# Nanobody variants against an Eggerthellaceae response regulator

The target is a response regulator transcription factor from Eggerthellaceae, possibly a single domain of it.

Target sequence: MSAWKNLSLRRAEPPTQGGQSLETFIDQNLVAYGAARQLSKREAEVLRLVLLGKDNQNIATAMHLAPSTVKVHMHHILQKAERSNRKELIQDFWEFS

Starting nanobody, numbered sequentially along the chain: QVQLQESGGGLVQAGGSLRLSCAASGSLSRYNLMGWYRQAPGKQRELLASILNRRRTFYADSVKDRFTISRDNAKNTVYLQINSLKPEDTAVYYCNSYDLGGYGAPPEYWGQGTQVTVSS

All structures, and all judgments of a change's effect on binding, come from computation rather than measurement.

## 1. L52K

L52K leaves predicted affinity about the same. In CDR2, lysine keeps the leucine's contacts with target F25 and W94 and adds a hydrogen bond to the W94 backbone. The backbone of binder L100 also bonds to W94, but binder R56 loses its bond to target N29, which may offset these gains. The starting design remains the template, the best design so far.

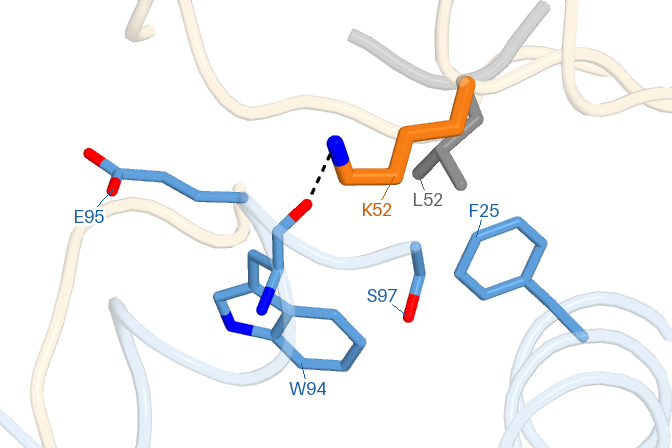
L52K with target F25, W94, E95 and S97; the old side chain is gray, the new one orange and the target residues blue. In every panel, a dashed line is a polar contact in that particular model; a bond that most other predictions lack is treated as absent in the text.

## 2. L52K+R56N

Predicted affinity increases with L52K+R56N. K52 makes the same contacts as before. Its CDR2 neighbor N56 keeps the arginine's hydrogen bond to target N29, adds one to the target S97 backbone and rests against target F25. Elsewhere, binder L47, L100 and E108 gain contacts with target Q20, W94 and G19, respectively, while binder Y31 loses target Q91.

Since L52K alone is neutral, the benefit probably comes from R56N, by itself or in partnership with K52. A short, uncharged amide may fit beside lysine better than a second long cation does. This mutant becomes the template.

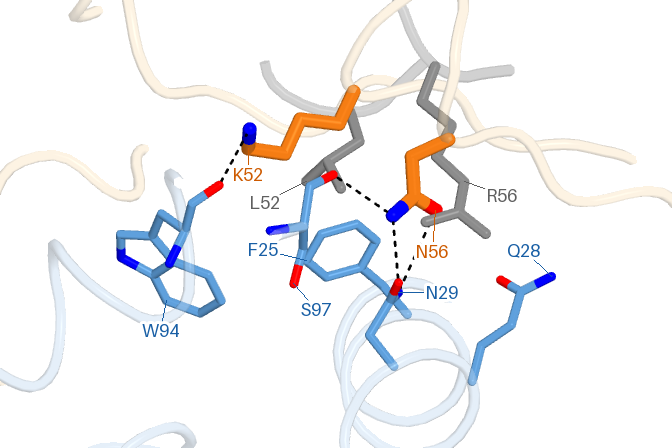
R56N and L52K with target F25, Q28, N29, W94 and S97.

## 3. L33Y+F58R

L33Y+F58R causes a large decrease in predicted affinity. In the template, L33 in CDR1 lies against target S21, L22 and F25, and F58 in CDR2 against target T24 and Q28. The mutant cannot be placed reliably on the target, so its contacts are unknown. Tyrosine may crowd the first site and arginine may be a poor substitute for a ring at the second, but their effects cannot be separated.

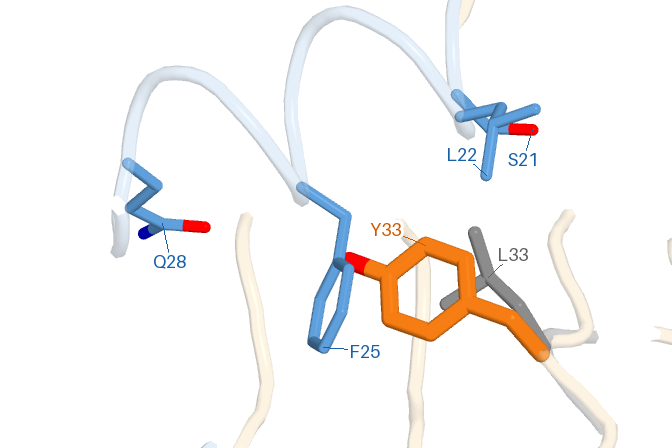
L33Y, with the mutant laid onto the template's pose, near target S21, L22, F25 and Q28.

## 4. A105P

With A105P, predicted affinity is essentially unchanged. The CDR3 alanine only grazes target L52 and G53, whereas proline sits more firmly against G53. This peripheral contact appears to be worth little, and the template is retained.

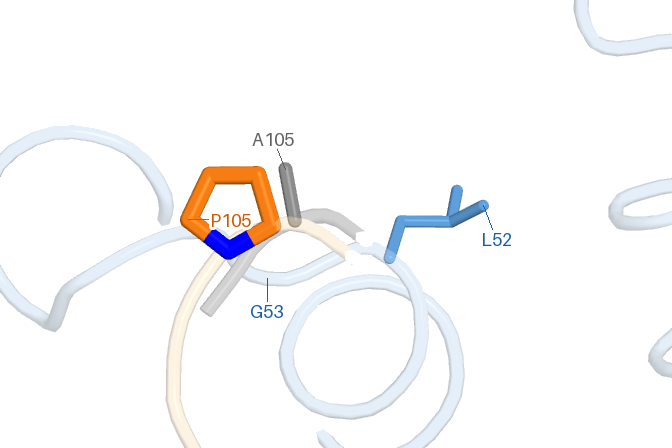
A105P with target L52 and G53.

## 5. S50A+P106I

Predicted affinity decreases for S50A+P106I. In CDR2, position 50 trades a faint contact with target S21 for packing against F25. In CDR3, isoleucine keeps the proline's contact with target L22 and also reaches target L52 and G53. Binder F58 gains target F25 but loses Q28, and two hydrogen bonds disappear: binder Y37 to the target S21 backbone, and the binder L100 backbone to target W94. The extra nonpolar contact may not repay these losses, though neither change can be singled out.

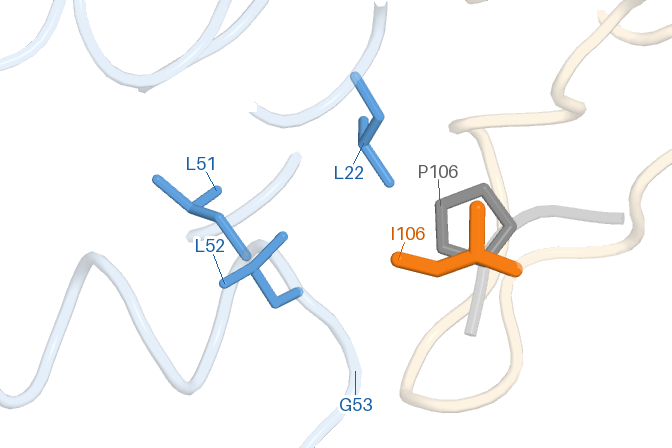
P106I with target L22, L51, L52 and G53.

## 6. Y98H

Y98H increases predicted affinity. The CDR3 tyrosine touches target L22 and hydrogen bonds to the backbone of G19, in a target loop. Histidine keeps the L22 contact and bonds instead to S21, in the adjoining helix. Its smaller ring seems to put a polar atom in a more useful place while preserving the packing. Y98H is carried into the template.

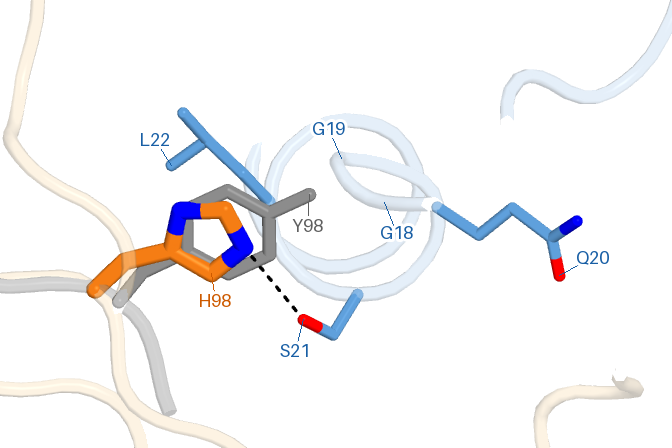
Y98H with target G18, G19, Q20, S21 and L22.

## 7. L33N

Predicted affinity decreases sharply with L33N. Binder L33 contacts target S21 and F25 in the template, and the asparagine mutant yields no dependable binding arrangement. Asparagine is close to leucine in size but polar, which suggests that the surface around F25 needs a hydrophobic partner. The earlier L33Y mutant is compatible with a preference for leucine, although it also carries F58R.

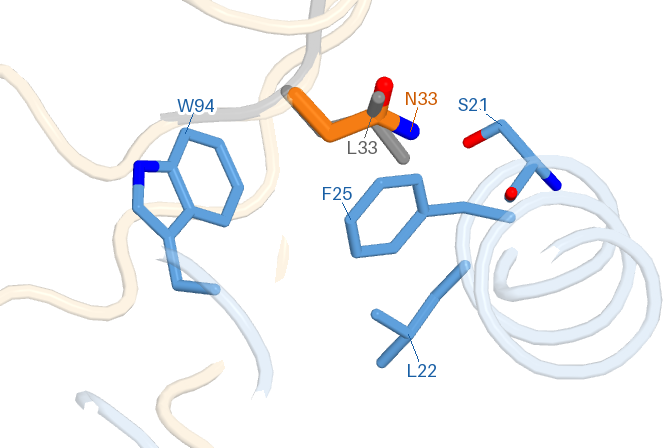
L33N, with the mutant laid onto the template's pose, near target S21, L22, F25 and W94.

## 8. F58V

F58V produces a large decrease in predicted affinity. Phenylalanine spans target T24 and Q28, roughly a helical turn apart, whereas valine reaches only Q28. A new contact between binder Y37 and target S21 does not compensate. Valine is also hydrophobic, so the reach and flat face of the ring are probably what matter.

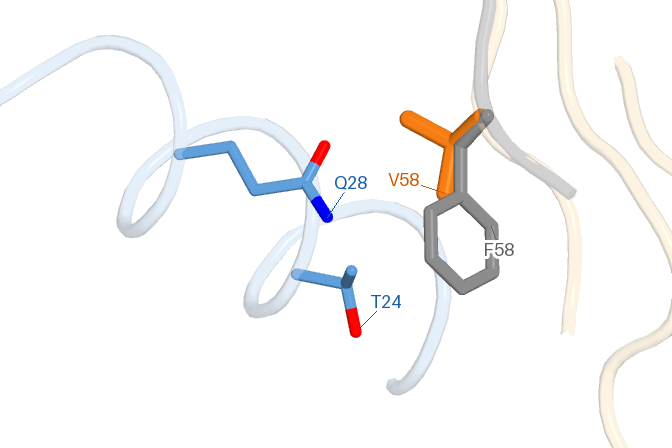
F58V, with the template laid onto the mutant's pose, near target T24 and Q28.

## 9. E108N

E108N decreases predicted affinity. The CDR3 glutamate lies against target G18 and hydrogen bonds to the G19 backbone, while the shorter, neutral asparagine only brushes them. The nanobody moves on the target, bringing binder L100 against target F25, I26 and L51. However, binder H98 loses its bond to target S21, and binder Y103 leaves target K87. E108 may therefore help hold the nanobody in position.

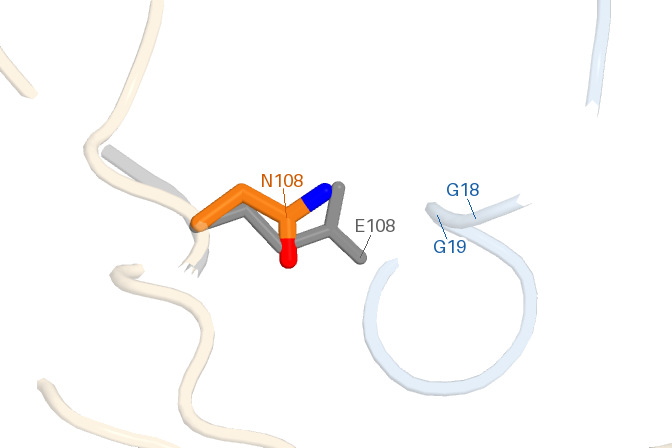
E108N, with the template laid onto the mutant's pose, near target G18 and G19.

## 10. E108D

Predicted affinity also decreases with E108D. Aspartate keeps the charge but makes only marginal contact with target G19, and the nanobody again repositions. Binder L100 meets target I26 and L51, and binder G101 forms a backbone hydrogen bond with L51. Binder N56 and N96 lose their bonds to target N29 and S21, respectively, and binder Y103 parts from target K87. Both replacements at 108 are one carbon shorter than glutamate, suggesting that charge is insufficient without the length to reach the loop.

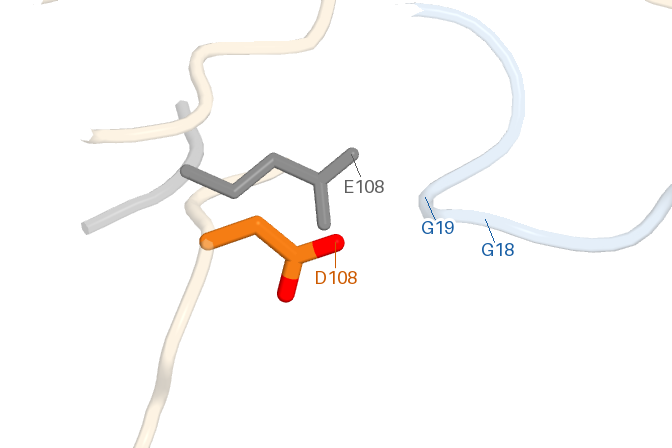
E108D with target G18 and G19.

## 11. L100G

L100G has no appreciable effect on predicted affinity. The CDR3 leucine contacts target L22, I90 and W94, whereas glycine makes only slight contact with the last two. Binder L33 gains target W94, and binder K52 loses a bond to the target S97 backbone. L33 may partly fill in, but the contacts do not fully explain why removing this side chain is tolerated. The template keeps L100.

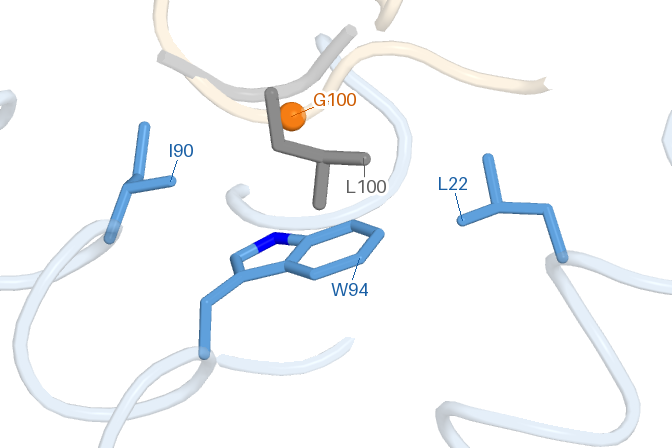
L100G with target L22, I90 and W94.

## 12. Y31R

Predicted affinity increases with Y31R. The CDR1 tyrosine rests against target Q91 and W94. Arginine gives up Q91, keeps W94 and forms a salt bridge with target E95, while binder K52 loses its packing against W94. Arginine plausibly suits this spot because it can lie along the tryptophan and still deliver a positive charge to the neighboring acid. This mutant is the new template.

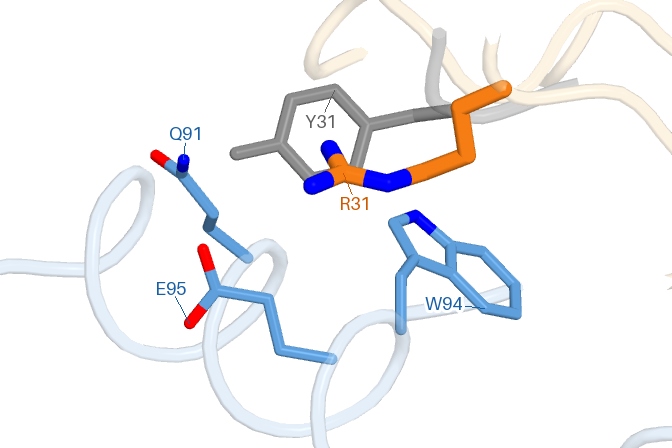
Y31R with target Q91, W94 and E95.

## 13. G102R

G102R decreases predicted affinity. The CDR3 glycine lightly touches target I90, and arginine finds no consistent partner, although the binder L100 backbone gains a bond to target W94. The contacts do not explain the decrease. The loop may need glycine's small size or backbone freedom.

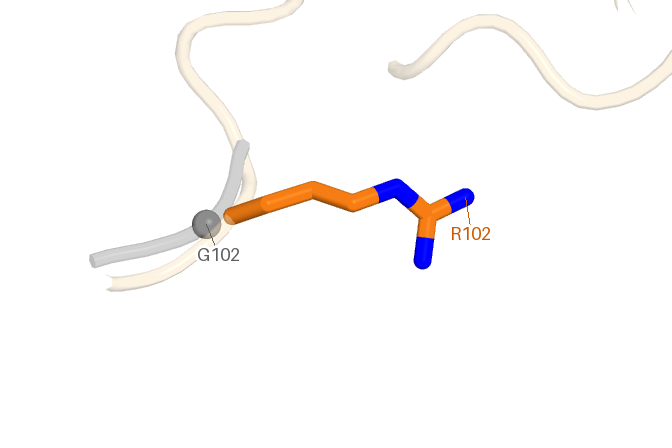
Close-up of G102R, with no target residue near enough to be drawn.

## 14. A105P

On the current template, A105P leaves predicted affinity at about the same level. Proline again replaces weak contacts with target L52 and G53 by closer packing against G53. The position appears to accept either small residue, and A105 stays.

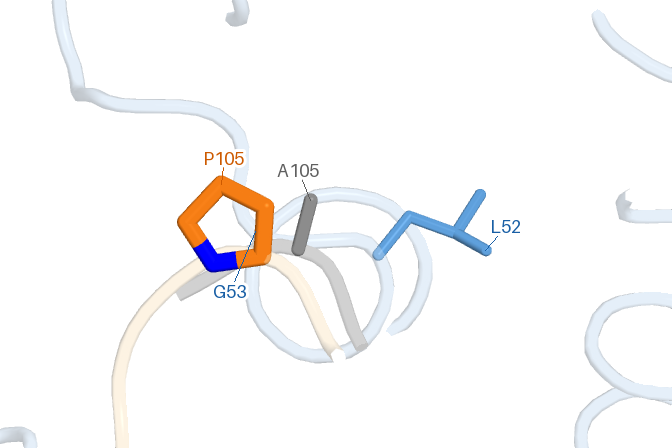
A105P with target L52 and G53.

## 15. N53E

A large decrease in predicted affinity follows N53E. The CDR2 asparagine hydrogen bonds to the backbone of S97, the last residue of the target sequence. Glutamate holds no lasting contact, the nanobody is displaced, and binder N56 loses its bond to target N29. Unlike asparagine, glutamate cannot donate a side-chain hydrogen bond, and its charge may be repelled by target E95 and the chain's end.

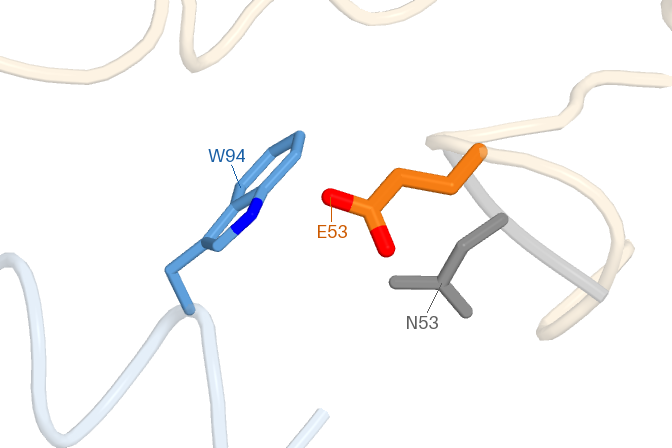
N53E, with the template laid onto the mutant's pose, near target W94.

## 16. R54E+G102R

For R54E+G102R, predicted affinity decreases. Neither arginine nor glutamate at CDR2 position 54 engages the target consistently. Position 102 exchanges a faint contact with target I90 for one with Q91, and binder E108 loses its packing against target G18. G102R is unfavorable alone and could account for the result, leaving the effect of R54E uncertain.

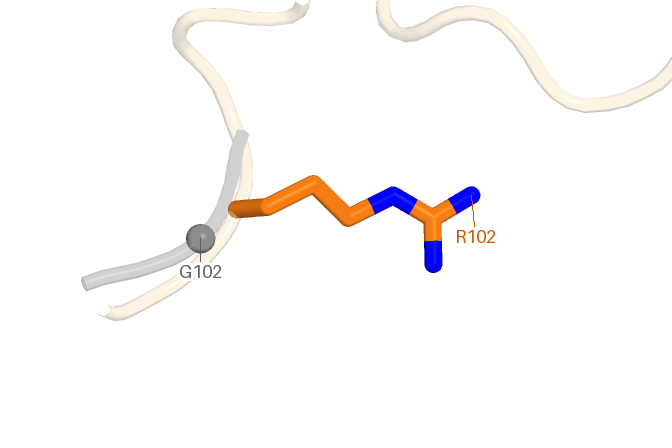
Close-up of G102R, with no target residue near enough to be drawn.

## 17. G102R+A105P

G102R+A105P decreases predicted affinity. R102 loses the glycine's light contact with target I90, P105 settles against target G53, and the binder L100 backbone bonds to target W94. These features match the single mutants, so the cost most likely comes from G102R, with no rescue by proline.

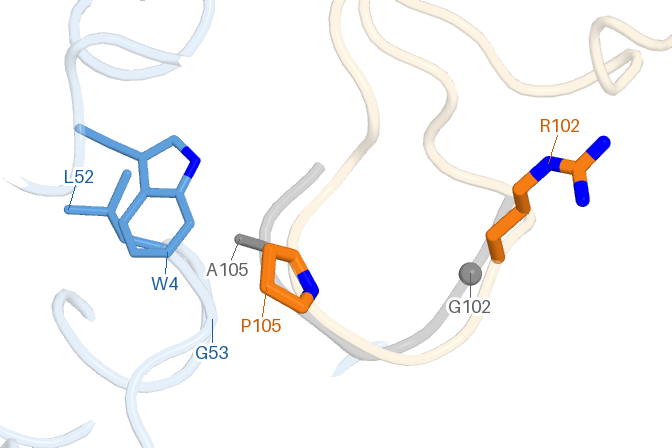
A105P and G102R with target W4, L52 and G53.

## Final design and target preferences

The best design is Y31R+L52K+R56N+Y98H. Its predicted affinity is far higher than that of the starting nanobody, and its interface is modeled with confidence.

Final sequence: QVQLQESGGGLVQAGGSLRLSCAASGSLSRRNLMGWYRQAPGKQRELLASIKNRRNTFYADSVKDRFTISRDNAKNTVYLQINSLKPEDTAVYYCNSHDLGGYGAPPEYWGQGTQVTVSS

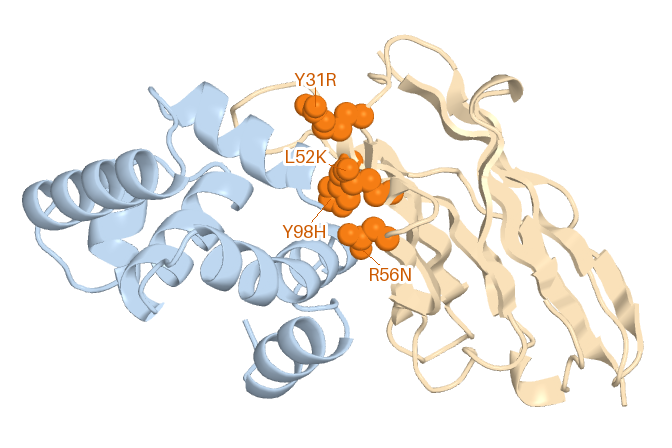
The final complex, with the target pale blue, the nanobody pale orange and the side chains that differ from the start shown as orange spheres.

The predictions favor hydrophobic packing along the target helix from S21 to Q28, with leucine at binder 33 and an aromatic ring at 58. Around it, they favor polar side chains of suitable length. Binder H98 bonds to target S21, as do binder Y37 and N96, and E108 reaches the target G19 backbone. Binder R31 pairs with target E95. In CDR2, K52 and N53 bond to the target's terminal backbone and N56 to target N29, with K52 showing a benefit only in the mutant that also carries N56.

The predictions disfavor a polar residue at binder 33, a small one at 58, an acid at 53, a shorter side chain at 108 and arginine in place of G102. Positions 100 and 105 tolerate the changes tried, and added packing near target L51, L52 and G53 brings no increase in predicted affinity in any mutant that gains it.